# Designing a nanobody against a DUF2007 domain protein

The target is a DUF2007 domain-containing protein from Cyanobacteriota, possibly just one domain of it.

Target sequence: MEQTHKIIEFPNLPLAVYREIAAHLRQLEGVSVDLIPQTSSEFDYYQSQIAGLSVSWTSDAETRVKQILDYYKNRY

Starting nanobody (VHH): QVQLVETGGGLVQAGGSLRLSCATSGFLVRNYLMGWYRQAPGKERELVASILRNGVTVYADSVKGRFTISRDNAKNTISLEMNSLKPDDTAVYYCNINLSPGSLDDNWGQGTQVTVSS

Here is the predicted structure of the unmutated complex.
């Protein structure tokens, strides 16, 4: 089955929120998610360690993927 | 309106190199998630490379080590340097900009054809 692969970037979310998004997306059949680490020349405890998500999904999952992402976009 | 214009496509022998460029008007490339996708005949459009606002880059496994995405803030362009091209890289290549963080809403250029002959 063909897959769609996209990079999703939220502004400045904490690691815990990115892990939560990834966990919700991974519950969907046909969805794979990787966390994209931040790269920085300066250490900052308060900056997110995650730059974004790499998400792949089959066409059957696209509506549910959108719903989950929209939930988090609207909350944060 | 977003306008994305791809240039640099063409016909090249296997093992050769090409460099694609994407110019945008109305938006500063440094402020947005941008990338390159490609679509071969009979296939869905697939991610090739992305560059995030903070400069982090992501590559498809099939192109890692061969392709390099870069951003030139002074020229307001992104580029895709493609080396060691293979016939499997034959596709229409599209520039992409995401204007709405956290969403799947994408804006695309018209595409530029890359053909790699054996």
């Amino acid at each position: 089955m063909e897959q769609t692969h996209k990079i999703i970037e939220f502004p400045n979310l904490p690691l815990a929120v990115y892990r939560e998004i990834a966990a919700h997306l991974r519950q969907l059949e046909g969805v794979s998610v990787d966390l994209i680490p931040q790269t920085s020349s300066e250490f900052d405890y308060y900056q997110s360690q995650i730059a974004g998500l790499s998400v792949s999904w089959t066409s059957d999952a696209e509506t549910r993927v959108k719903q989950i992402l929209d939930y988090y976009k609207n909350r944060y | 309106q977003v306008q994305l214009v791809e240039t640099g496509g063409g016909l090249v022998q296997a093992g050769g190199s090409l460099r694609l460029s994407c110019a945008t008007s109305g938006f500063l490339v440094r402020n947005y998630l941008m990338g390159w996708y490609r679509q071969a005949p009979g296939k869905e459009r697939e991610l090739v490379a992305s560059i995030l606002r903070n400069g982090v880059t992501v590559y498809a496994d099939s192109v890692k080590g061969r392709f390099t995405i870069s951003r030139d803030n002074a020229k307001n362009t992104i580029s895709l340097e493609m080396n060691s091209l293979k016939p499997d890289d034959t596709a229409v290549y599209y520039c992409n900009i995401n204007l709405s963080p956290g969403s799947l809403d994408d804006n695309w250029g018209q595409g530029t054809q890359v053909t790699v002959s054996s």

The site includes the target's strand around I7, a loop containing Q38 and a helix bearing K66 to K73. Every structure and binding outcome here comes from computation, not measurement. Numbering is sequential along each chain rather than by an antibody scheme. Each step mutates the working design, the best nanobody so far.

## Step 1: G102->I

What happens when this CDR3 glycine becomes isoleucine?

Prediction: The mutation impairs binding. The glycine's backbone hydrogen-bonds to that of target E9. Isoleucine loses this bond and lies against target D70 and K73, suggesting that its bulk displaces the loop. G102 stays.

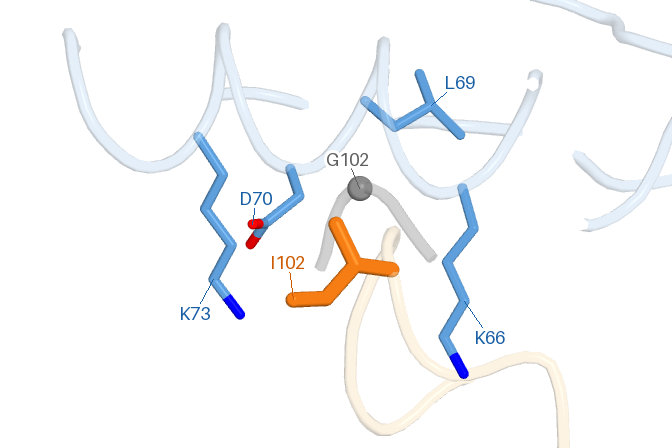
G102->I near target K66, L69, D70 and K73, with the old binder overlaid on the new pose, the old side chain gray, the new orange and target residues blue. Throughout, dashed lines are the polar contacts of just the one model drawn; the description keeps to bonds found in a majority of the models.

## Step 2: V56->I and G102->L

How do isoleucine in CDR2 and leucine in CDR3 fare together?

Prediction: This variant binds more weakly. I56 meets target Q38, which valine only grazed. L102 keeps the E9 backbone bond and reaches target I8, F10, I21, Y72 and K73. The added contacts do not explain the decline, and both mutations are dropped.

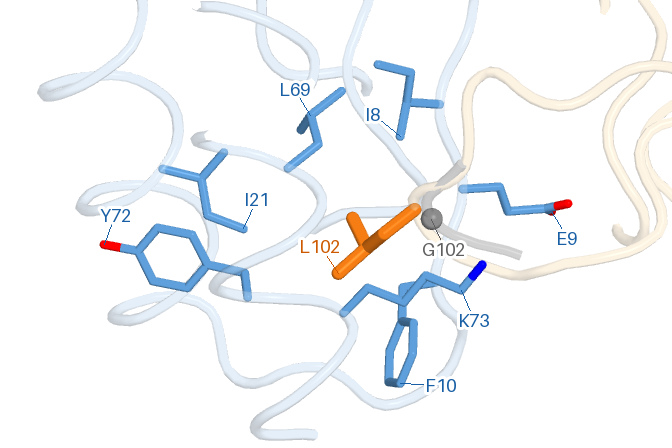
G102->L among target I8, E9, F10, I21, Y72 and K73.

## Step 3: S100->Q

Does a longer polar side chain matter here in CDR3?

Prediction: Binding is essentially unchanged. Glutamine, like serine, only brushes target K73, so S100 stays.

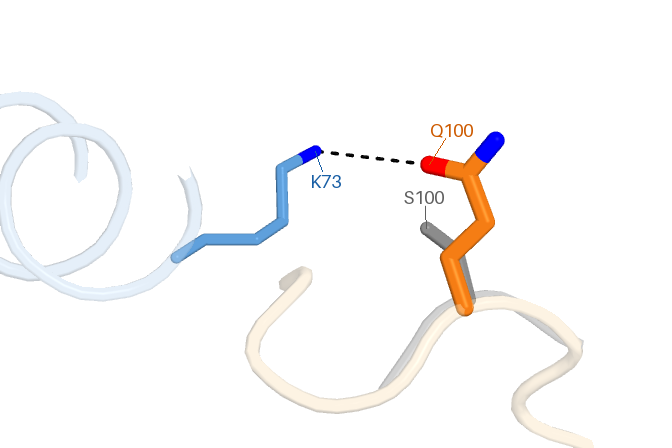
S100->Q beside target K73.

## Step 4: L52->K

What does lysine do in place of this CDR2 leucine?

Prediction: It is harmful. Leucine rests on target I7, E9 and A51, whereas the lysine variant cannot be placed reliably. Burying a charge beside I7 and A51 is probably costly, even with E9 nearby. L52 stays.

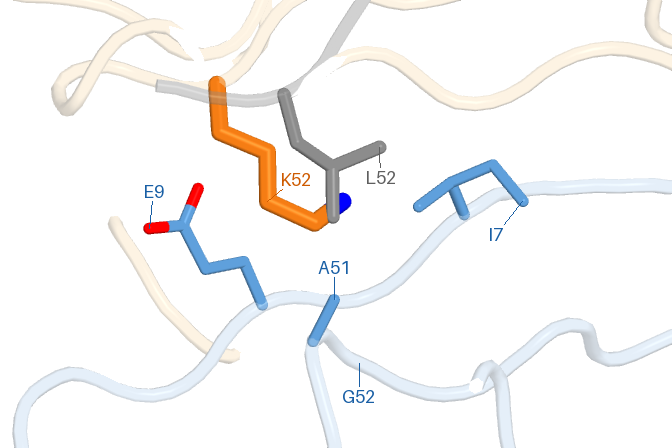
L52->K near target I7, E9, A51 and G52.

## Step 5: R53->K and V58->N

What follows from these two CDR2 substitutions?

Prediction: Together they impair binding. K53 keeps the backbone hydrogen bond with target E9 but loses arginine's salt bridge and packing there. Polar N58 touches only target I7, where valine also covers I36. Either loss could matter, and neither mutation is kept.

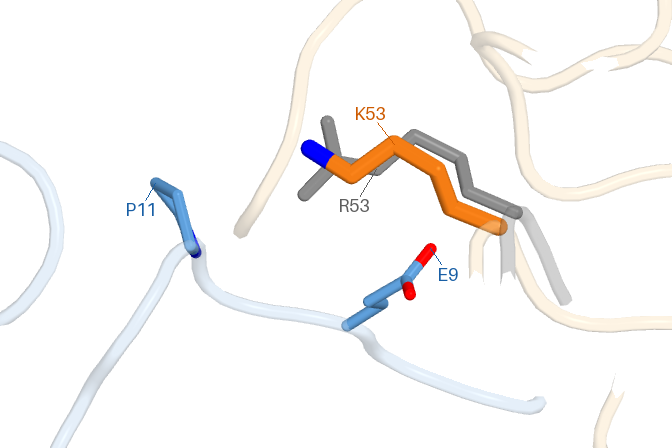
R53->K near target E9 and P11.

## Step 6: L52->I

Does moving the branch in this side chain make a difference?

Prediction: The swap is harmless, with no clear gain. Isoleucine keeps leucine's contacts with target I7, E9 and A51 and adds I36. Both seem to suit this largely nonpolar patch, and L52 stays.

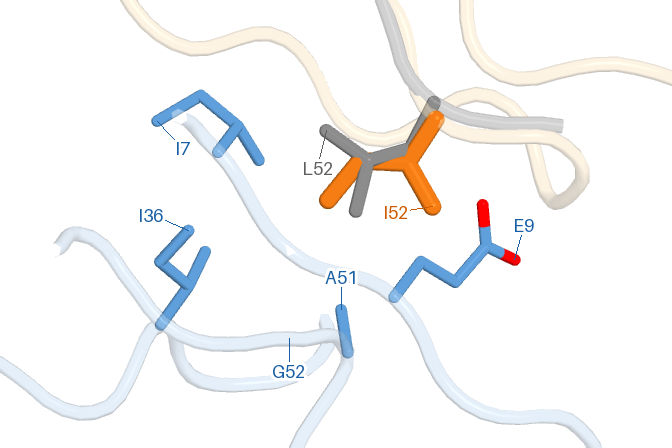
L52->I with target I7, E9, I36 and A51.

## Step 7: S100->E

What about an acidic residue near the target's helix?

Prediction: Binding stays about level. Glutamate turns serine's glancing contact with target K73 into a salt bridge, but the cost of shedding water may cancel the attraction. S100 remains.

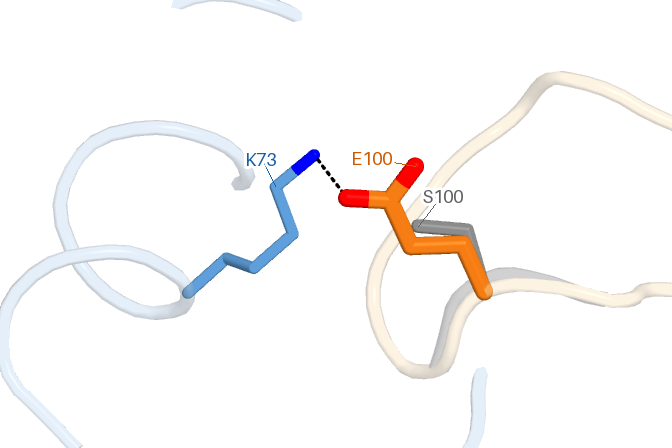
S100->E beside target K73.

## Step 8: R53->G

What if this side chain is removed entirely?

Prediction: Its removal is harmless. The salt bridge and packing with target E9 vanish, while the backbone hydrogen bond survives. Arginine's side chain thus appears dispensable, which casts suspicion on V58->N in step 5. The working design keeps R53.

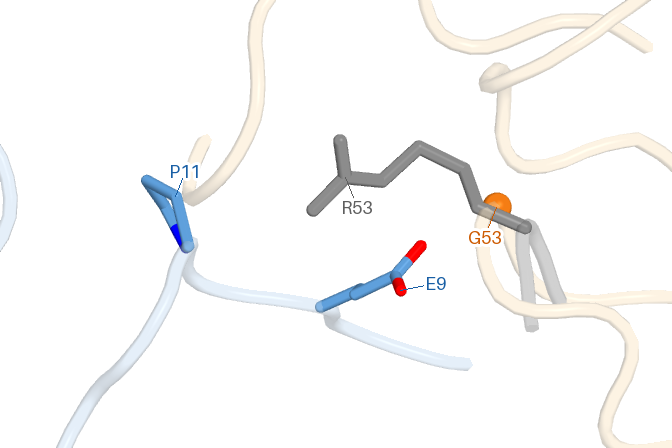
R53->G near target E9 and P11.

## Step 9: N54->L

How does a nonpolar residue compare with this CDR2 asparagine?

Prediction: Leucine improves binding. It trades a hydrogen bond to target Q38 for packing against that residue, and binder V56 now settles against Q38 too. Covering this surface may be worth more than a bond that water can also supply. L54 joins the working design.

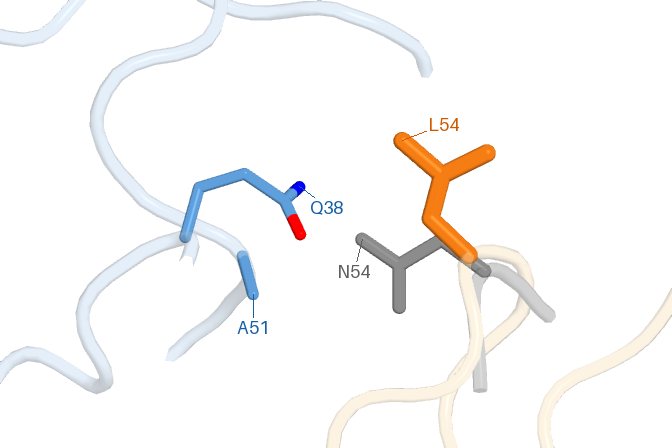
N54->L beside target Q38 and A51.

## Step 10: L54->I and S100->R

What comes of pairing isoleucine in CDR2 with arginine in CDR3?

Prediction: The combination is harmful. I54 adds target A51 to its Q38 contact, but binder V56 loses its packing on Q38. S100, which hydrogen-bonds to target K73 in the working design, gives way to a positive charge beside that lysine. Repulsion or altered packing could be responsible, and both mutations are discarded.

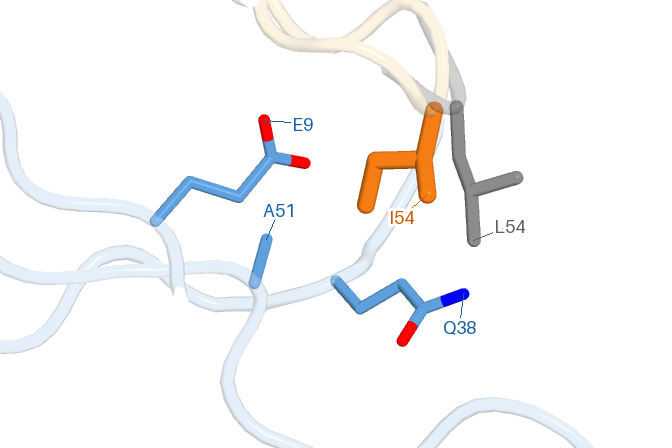
L54->I with target E9, Q38 and A51.

## Step 11: L104->Y

How does an aromatic ring fare at this CDR3 position?

Prediction: It makes little difference to binding. Tyrosine keeps leucine's contacts with target K66 and L69, gives up I8 and W57, and hydrogen-bonds to D70. Binder S100 loses its bond to target K73. Gains and losses seem to balance, so L104 stays.

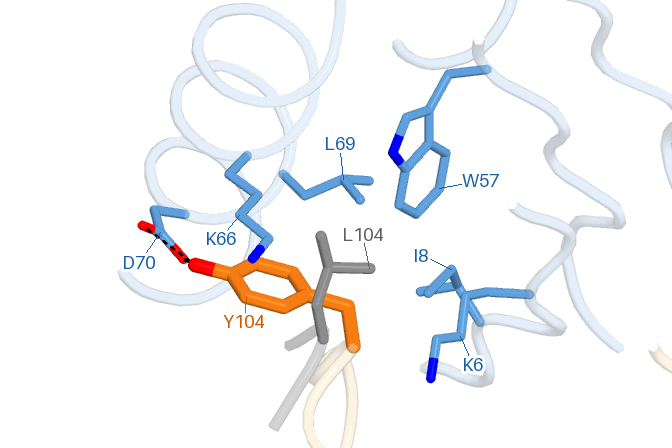
L104->Y among target I8, W57, K66, L69 and D70.

## Step 12: D106->Y

What happens when tyrosine replaces this CDR3 aspartate?

Prediction: The nanobody binds more tightly. A salt bridge with target K6 gives way to packing on that lysine and a hydrogen bond to the backbone of target I7. Binder Y37 and L104 also gain hydrogen bonds, with target H5 and K6 respectively. A closer fit along the strand probably outweighs the lost charge pair, and Y106 is carried forward.

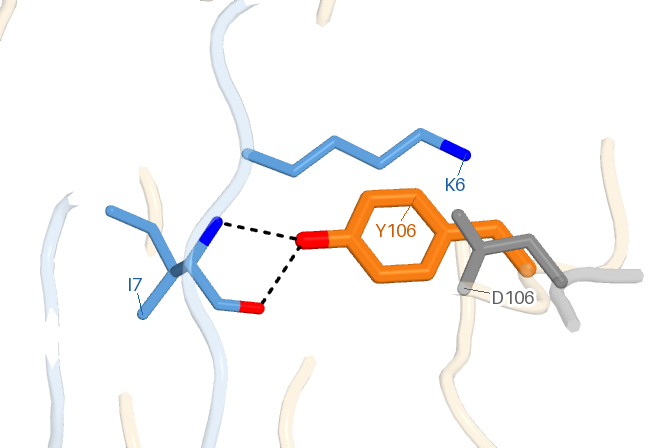
D106->Y with target K6 and I7.

## Step 13: L54->I and V58->K

How does isoleucine at 54 behave alongside lysine at 58?

Prediction: The pair impairs binding. I54 again touches target Q38 and A51. K58 merely grazes target I7 and S54, forfeiting valine's packing on I7 and I36. That loss echoes step 5, though I54 may share the blame. Neither is kept.

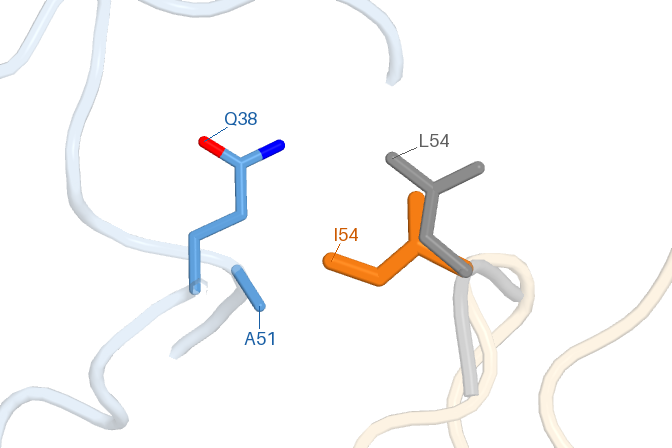
L54->I with target Q38 and A51.

## Step 14: L52->Y

What does a larger, aromatic side chain do here?

Prediction: Weaker binding results. Tyrosine retains leucine's contacts, adds target I36 and G52, and hydrogen-bonds to the backbone of target L53. These contacts offer no explanation, although the ring may strain a space better suited to leucine or isoleucine. L52 stays.

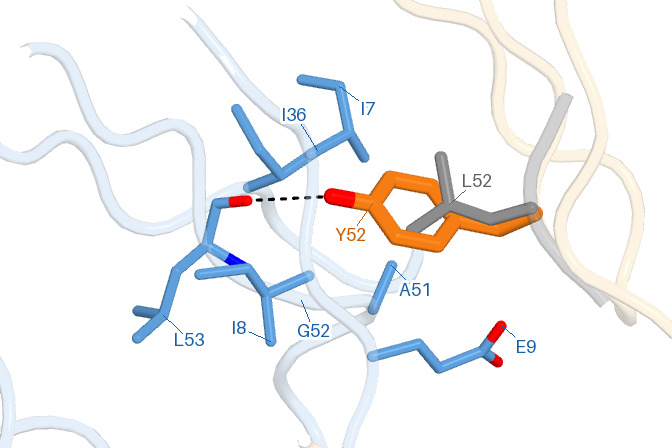
L52->Y among target I7, E9, I36, A51, G52 and L53.

## Step 15: V56->S and L104->Y

What is the effect of serine in CDR2 with tyrosine in CDR3?

Prediction: Together they are helpful. S56 exchanges valine's packing on target Q38 and A51 for hydrogen bonds to the backbone of target P37 and T39. Y104 again gives up target I8 and W57 and bonds to D70. Its neutral showing in step 11 hints that serine matters, but that design lacked Y106, so neither earns sole credit. Both enter the working design.

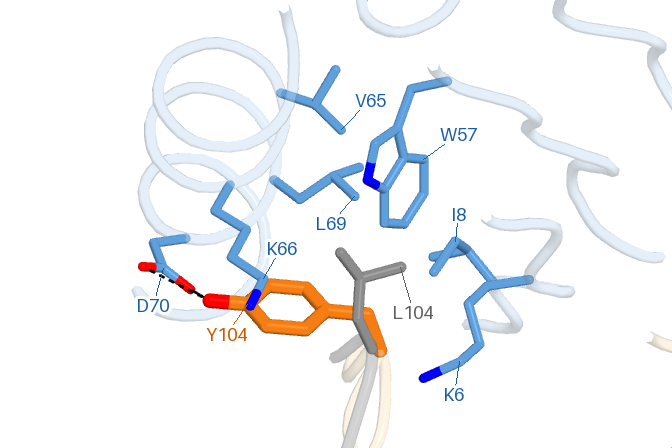
L104->Y among target K6, I8, W57, K66, L69 and D70.

## Step 16: Y32->R and S50->R

What do arginines in CDR1 and CDR2 bring?

Prediction: Binding is far weaker. Y32 only skims target E9, and R32 finds no stable partner. R50 presses on target I7, which serine scarcely reached. Meanwhile binder V58 loses target I7, L52 loses E9, and S56 loses its bond to P37. A bulky charge may crowd the nonpolar patch, though neither mutation is tested alone. Both are dropped.

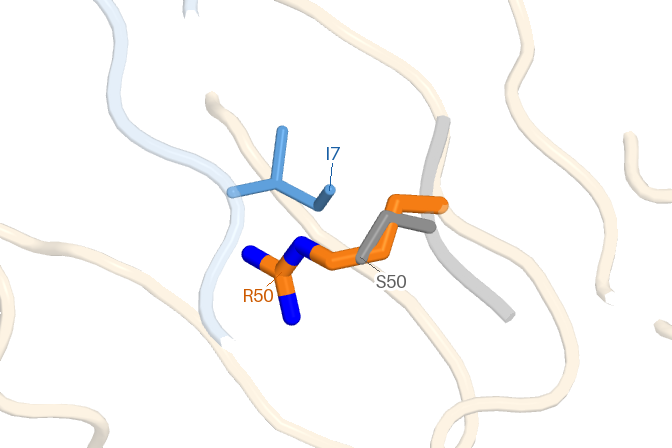
S50->R beside target I7.

## The resulting design

The best design comes from step 15 and carries N54->L, V56->S, L104->Y and D106->Y. It is predicted to bind far more tightly than the start, with a confidently modelled interface.

Final sequence: QVQLVETGGGLVQAGGSLRLSCATSGFLVRNYLMGWYRQAPGKERELVASILRLGSTVYADSVKGRFTISRDNAKNTISLEMNSLKPDDTAVYYCNINLSPGSYDYNWGQGTQVTVSS

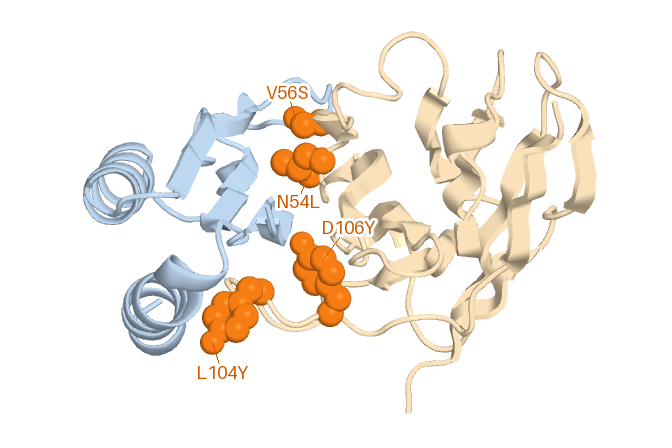
The whole final complex, with the target pale blue, the binder pale orange and side chains that differ from the start as orange spheres.

## What this target wants

The predictions favor nonpolar cover over target I7 and its neighbors, supplied by binder L33, L47, L52 and V58. Position 52 takes leucine or isoleucine, and leucine at 54 suits target Q38. They also favor hydrogen bonds to the target's backbone, from binder G102 to E9, Y106 to I7, and S56 to P37 and T39. Serine at 56 is supported only together with Y104, which lies against the target's helix and bonds to D70.

Salt bridges at binder positions 53, 100 and 106 appear dispensable. The predictions disfavor lysine or tyrosine at 52 and isoleucine at 102. With less certainty, because the mutations come in pairs, they also argue against leucine at 102, isoleucine at 54 or 56, asparagine or lysine at 58, and arginine at 32, 50 or 100.